The target is the UPF0102 protein IMCC26207_110136, from Actinomycetota.

Target sequence: MPIAFQRGSGAANREQMSTSRFDPRKLGAYGENLVTQWYLDRGYCVLERNWRCRSGELDIILAKGRNVVICEVKTRSSERYGTPLEAVGPAKQRKLRRLAAQWLREEAPFKPDSVRFDVAGVMGRQIQVVVSAL

Starting minibinder sequence: MSYKEIFKEVKKIVKLLKEKGKEDLLKGFDKEELSSIENEKKIKKMTKEEFKSFLKKVFNLEEEVEK

This is the structural model for those sequences.
Amino acid sequence: MPIAFQRGSGAANREQMSTSRFDPRKLGAYGENLVTQWYLDRGYCVLERNWRCRSGELDIILAKGRNVVICEVKTRSSERYGTPLEAVGPAKQRKLRRLAAQWLREEAPFKPDSVRFDVAGVMGRQIQVVVSAL
Amino acid sequence: MSYKEIFKEVKKIVKLLKEKGKEDLLKGFDKEELSSIENEKKIKKMTKEEFKSFLKKVFNLEEEVEK
């Protein structure tokens, strides 16, 4: 039998999907859904998913009471390296802040008591959220 | 999906309207919106766009009261 511990019951199946088989668009959407659920489980509600304007896109915008979180999601196949924060460099941070300011002016349903930027990394089913990352 | 925290804010605004004698501002809400003010479950059934619109109307009332 293999070098690893022996298998349990049965049926093998399967596949765990090889990440090389995922459509990148489905992998991204799957990751965003996982992150969204992570926030929902923590008492947030969703204000936006994939909000777009001429200047770019914000992945997820959430509220808990009057406190708003803008969360960028980094989904990766099996080749993920580093923390989610390392994938958001200074230029991207500046762009996210400009996009957030635009959303606050044009679309926010209320004036938030606070606005926070989080960055979430997703690999498979594993989530790492860096709160107040920017 | 938990709406309890945002619903608490909605209820606080309605309470503020009552305290200031400005419940007349609710005249601009339709039947479904009035029902949603009183029932968290109806808020949970809204589409995202309905929800944002509803929140905007409610929070605008708070601004009107505080002028």

All structures and binding outcomes here are computed predictions, not measurements.

What is the net effect on binding when the starting binder takes the change K67Q? Essentially none is predicted. Position 67 is the binder's last residue, and neither lysine nor glutamine keeps a steady hold on the target there. The starting design remains the baseline, the best design so far, on which each variant is built.

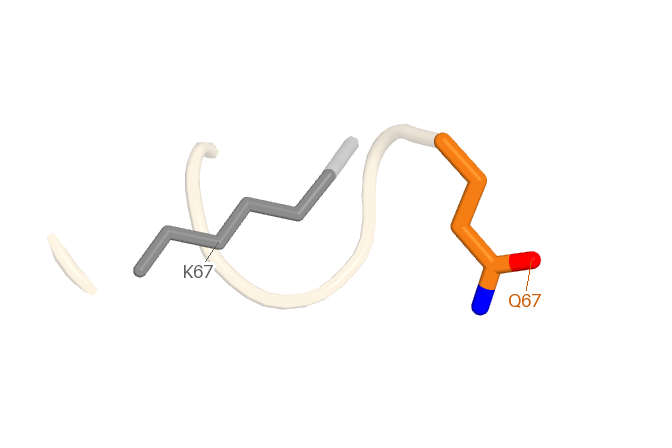
K67Q, with the old side chain gray and the new one orange; target residues, blue in close-ups, are too distant to appear here. Dashes in these pictures mark polar contacts in a single prediction; some don't hold up in repeat predictions, and the text doesn't count them.

Suppose I13E, F51Q, K52E and L55D are present: is this a poorer binder? Yes, far poorer in the prediction, with no reliable placement on the target. In the baseline, binder F51 and L55 rest against target C45 and P109, K52 forms salt bridges with target E48 and E107, and I13 grazes target R66. Making hydrophobic contacts polar and reversing a paired charge could both hurt, though their effects can't be separated here.

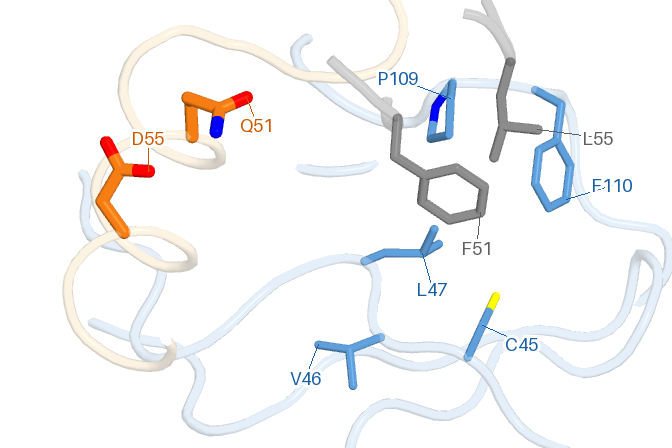
L55D and F51Q on the baseline's pose, near target C45, P109 and F110.

Is K52A alone a gain or a loss for binding? Seemingly a large loss, as the model no longer settles on a bound arrangement. Alanine has neither the reach nor the positive charge to pair with target E48 and E107, which suggests that this helix 5 lysine is an anchor.

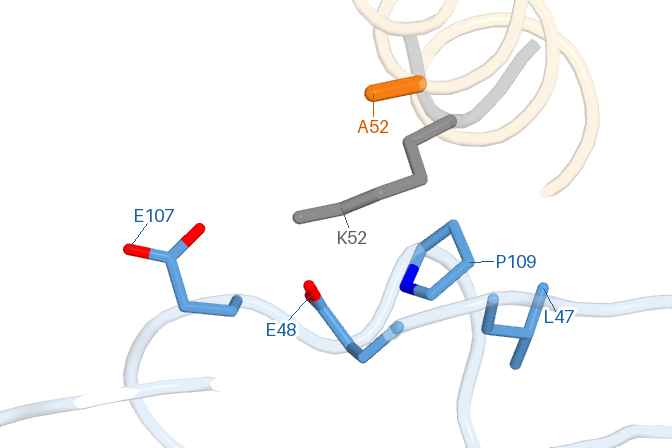
K52A on the baseline's pose, with target E48 and E107.

Does E62H make the binder bind better? No, it is predicted to bind much worse, and its position becomes uncertain. Binder E62, further along helix 5, forms a salt bridge with target R66. Histidine is mostly neutral, so it probably cannot replace that attraction.

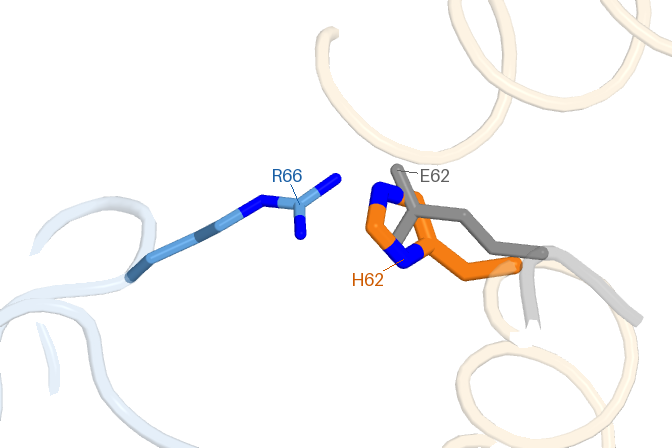
E62H on the baseline's pose, beside target R66.

What is the binding consequence of E5Y, I6A, K48Y and F59Y? Sharply reduced binding is predicted, without a dependable complex. In the baseline, binder E5 lies against target K64, I6 against C45 and F110, and F59 against R66 and F110, while binder K48 touches target L47 and pairs with E48. Alanine may leave a hydrophobic gap and Y48 gives up a charge, but no single change can be blamed.

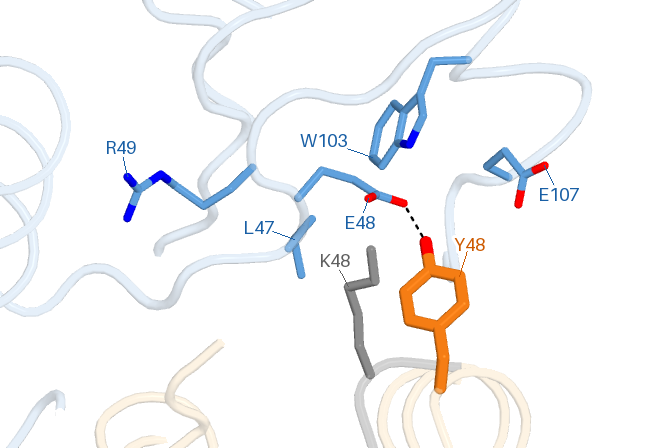
K48Y with target L47, E48 and R49.

Does S2K improve recognition of the target? No, modelled recognition is about the same. In the binder's opening loop, serine only brushes target L40, G43 and Y44, whereas the longer lysine leans on L40. That contact brings no evident benefit, so the baseline keeps S2.

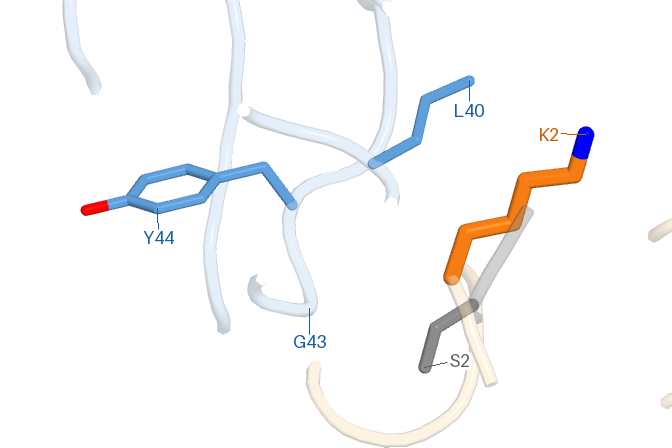
S2K with target L40, G43 and Y44.

What is the net effect of S2E, E5M, K52E and K56Y? A large predicted loss, with no clear docking position. The changes alter binder S2's light contacts, E5's contact with target K64 and K56's with target P109. K52E is a natural suspect, since it offers a negative charge to target E48 and E107, and removing this lysine is damaging even alone.

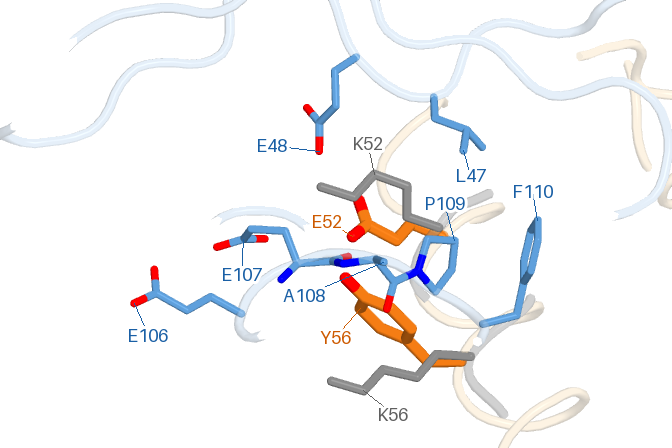
K52E and K56Y on the baseline's pose, near target E48, E107 and P109.

Suppose the binder carries E5L, E9V, I13L and F59Y: does it become poorer? Yes, much poorer by prediction, and no trustworthy complex emerges. Binder E9, in helix 1, sits against target G65 and R66 and forms a salt bridge with the arginine, which valine cannot do. The new leucines near target K64 and R66, or tyrosine's extra hydroxyl near target F110, may also contribute.

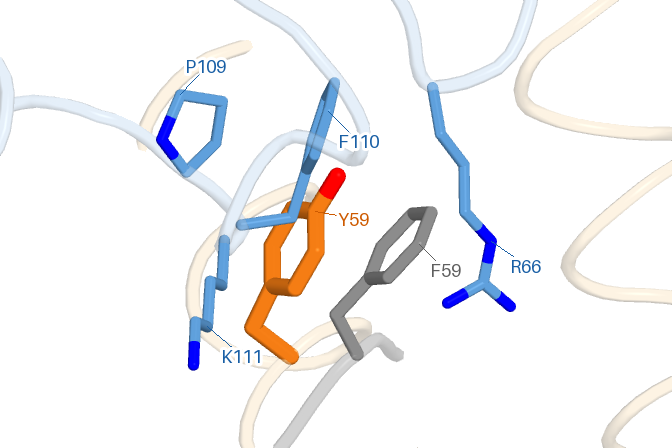
F59Y on the baseline's pose, with target R66 and F110.

Is E9R a gain or a loss? Apparently a heavy loss, with the model unsure where the binder belongs. The change replaces an acidic partner of target R66 with another positive charge, likely turning attraction into repulsion. Together with E62H, this suggests that R66 favors an acid from each of the binder's contacting helices.

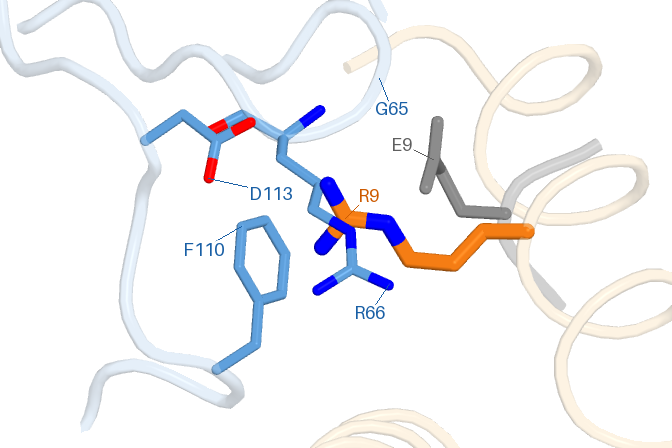
E9R on the baseline's pose, near target G65 and R66.

Does M1Q make the binder bind better? Yes, predicted binding goes up, and M1Q joins the baseline. Methionine and glutamine both lie against target L40 from the tip of the binder's opening loop. Glutamine is more polar and can form hydrogen bonds, but none appears here, so the contacts don't explain the gain.

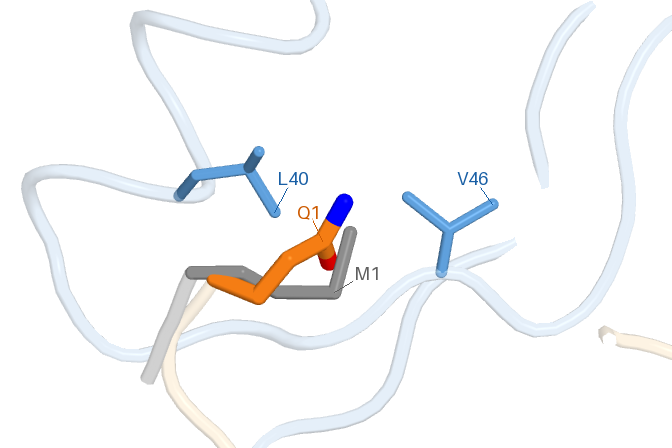
M1Q with target L40 and V46.

What do Q1V, Y3I, E5T and K56I mean for binding? Greatly reduced binding in the model, which finds no convincing fit. The original binder residues meet target L40, C45, K64 and P109, respectively. All the replacements are shorter and branch close to the backbone, so they may reach those partners poorly or, at positions 3, 5 and 56, strain the helices.

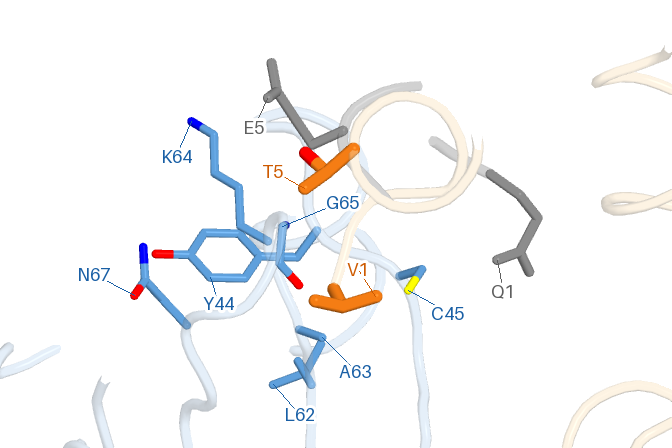
Q1V and E5T on the baseline's pose, near target Y44, C45 and K64.

Do I6M, E9I, I13T and F59L improve recognition? No, computed recognition worsens greatly, leaving the binding geometry unresolved. E9I removes a charged partner of target R66, and F59L removes the aromatic ring lying against target R66 and F110. Either could matter, though the effects of binder position 6, facing target C45 and F110, and peripheral position 13 are mixed in.

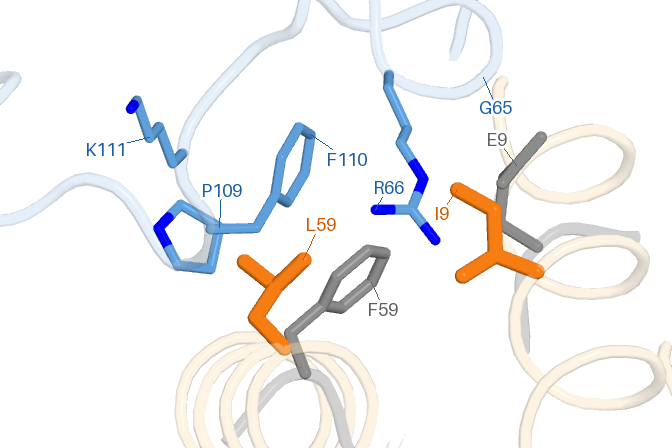
F59L and E9I on the baseline's pose, with target G65, R66 and F110.

What is the net effect of F51R, L55Y, K56R and E62D? A steep loss in predicted binding, with no well-defined complex. Arginine puts a charge where binder F51 covers target C45, and positions 55 and 56 both grow bulkier beside target P109. Aspartate keeps E62's charge but may fall short of target R66. Any of these could be responsible.

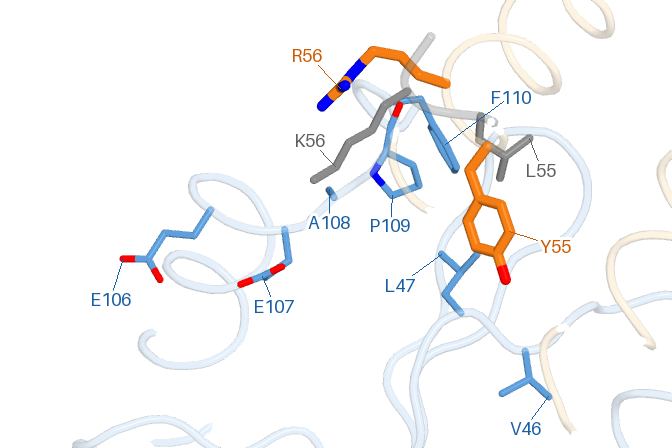
K56R and L55Y with target E107, P109 and F110.

Suppose S2N, I6M, S36A and K48Q are present: is the binder poorer? No, it is predicted to be better, and all four changes enter the baseline. Where binder S2 rests on target G43, N2 also touches L40 and hydrogen bonds to its backbone. Binder Q48 trades lysine's packing against target L47 for hydrogen bonds to the backbone of V46 and L47.

Binder M6 keeps isoleucine's contacts with target C45 and F110, and position 36, in helix 3, has no steady contact either way. Binder K52 loses its salt bridge to target E107 but keeps the one to E48. The amide side chains gripping exposed backbone are a plausible source of the gain, although no change is tested alone.

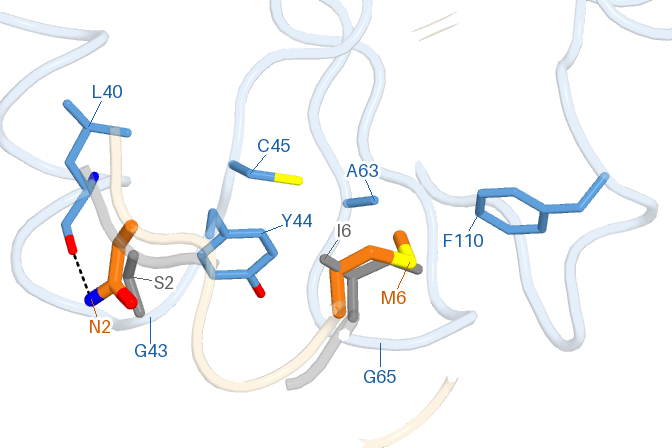
S2N and I6M with target L40, G43, C45 and F110.

Are E9S, F51I, K52P and E62D together a gain or a loss? Seemingly a severe loss, as the model cannot place the binder with any certainty. Serine and proline give up the salt bridges to target R66 and E48, and proline probably disrupts helix 5 as well. Isoleucine offers less surface to target C45, and aspartate less reach toward R66.

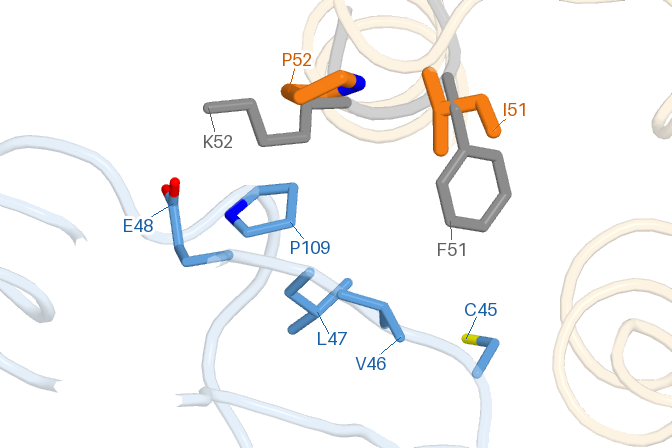
K52P and F51I on the baseline's pose, near target C45 and E48.

Do I13Y, Q48Y, K52L and F59Q make the binder bind better? No, it is expected to bind far worse, and no firm binding mode appears. The binder loses the amide that bonds to target V46 and L47, the charge that pairs with target E48, and the ring against target R66 and F110, while position 13 gains bulk near R66. Losing K52 might be enough by itself.

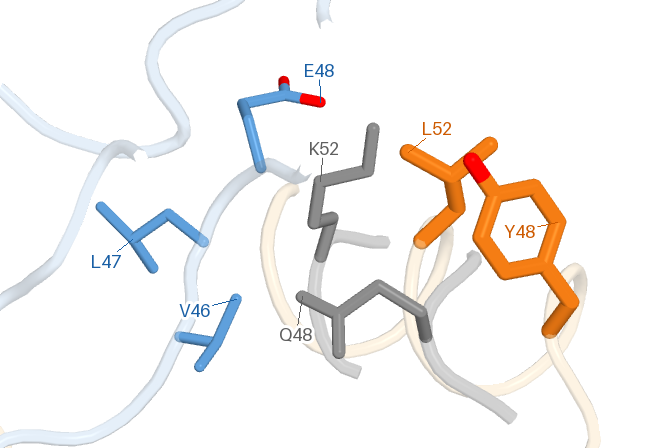
Q48Y and K52L on the baseline's pose, with target V46, L47 and E48.

What is the consequence of Q1M, which restores the original first residue? Reduced binding is predicted, so Q1 stays. In the current baseline, binder Q1 touches target V46 and hydrogen bonds to its backbone. Methionine makes no lasting contact, and binder N2's hydrogen bond to target L40 disappears too, suggesting that glutamine helps hold the opening loop in place.

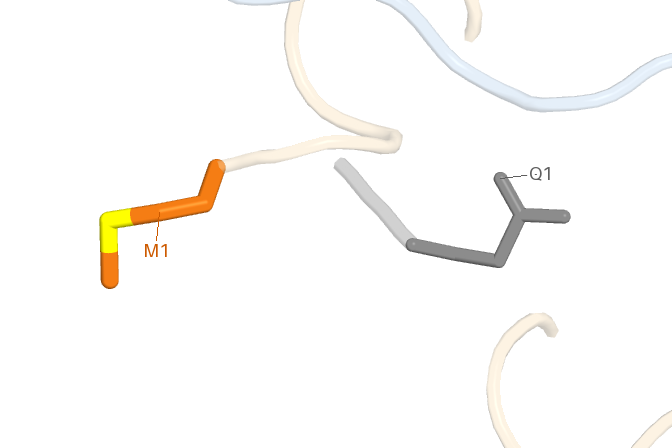
Q1M, with the previous binder laid onto the new pose and no target residue near enough to draw.

The best design carries M1Q, S2N, I6M, S36A and K48Q. It is predicted to bind far better than the start, with a confidently modelled interface.

Final sequence: QNYKEMFKEVKKIVKLLKEKGKEDLLKGFDKEELSAIENEKKIKKMTQEEFKSFLKKVFNLEEEVEK

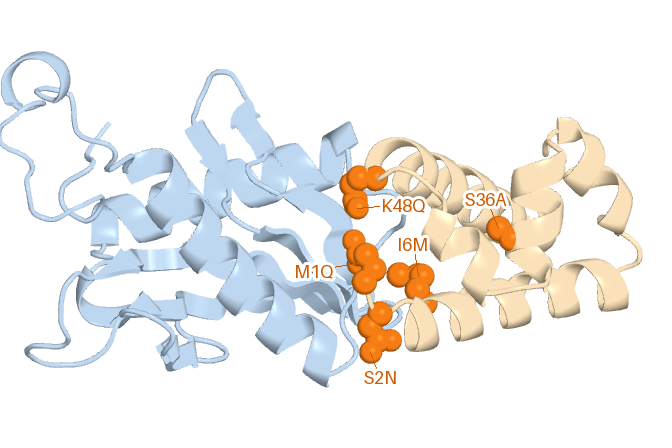
The final complex, with the target pale blue, the binder pale orange and side chains that differ from the start as orange spheres.

So what does this target want from a binder? The predictions favor matched charges: glutamates at binder positions 9 and 62 for target R66, and lysine at 52 for target E48. A single change at any of these can undo the modelled complex. They also favor amide side chains at binder positions 1, 2 and 48, which hydrogen bond to the target's backbone at L40, V46 and L47. Of those, only Q1 is supported by changes made alone.

The favored design also keeps a hydrophobic face, with binder Y3, M6 and F51 on target C45, M6 and F59 on target F110, and L55 on target P109. Binder E5 and K56 add packing against target K64 and P109. Evidence for these positions comes only from combined changes, though position 6 accommodates both isoleucine and methionine. The predictions argue against removing or reversing the key charges and, more tentatively, against shrinking the hydrophobic side chains, making them polar or putting proline in helix 5.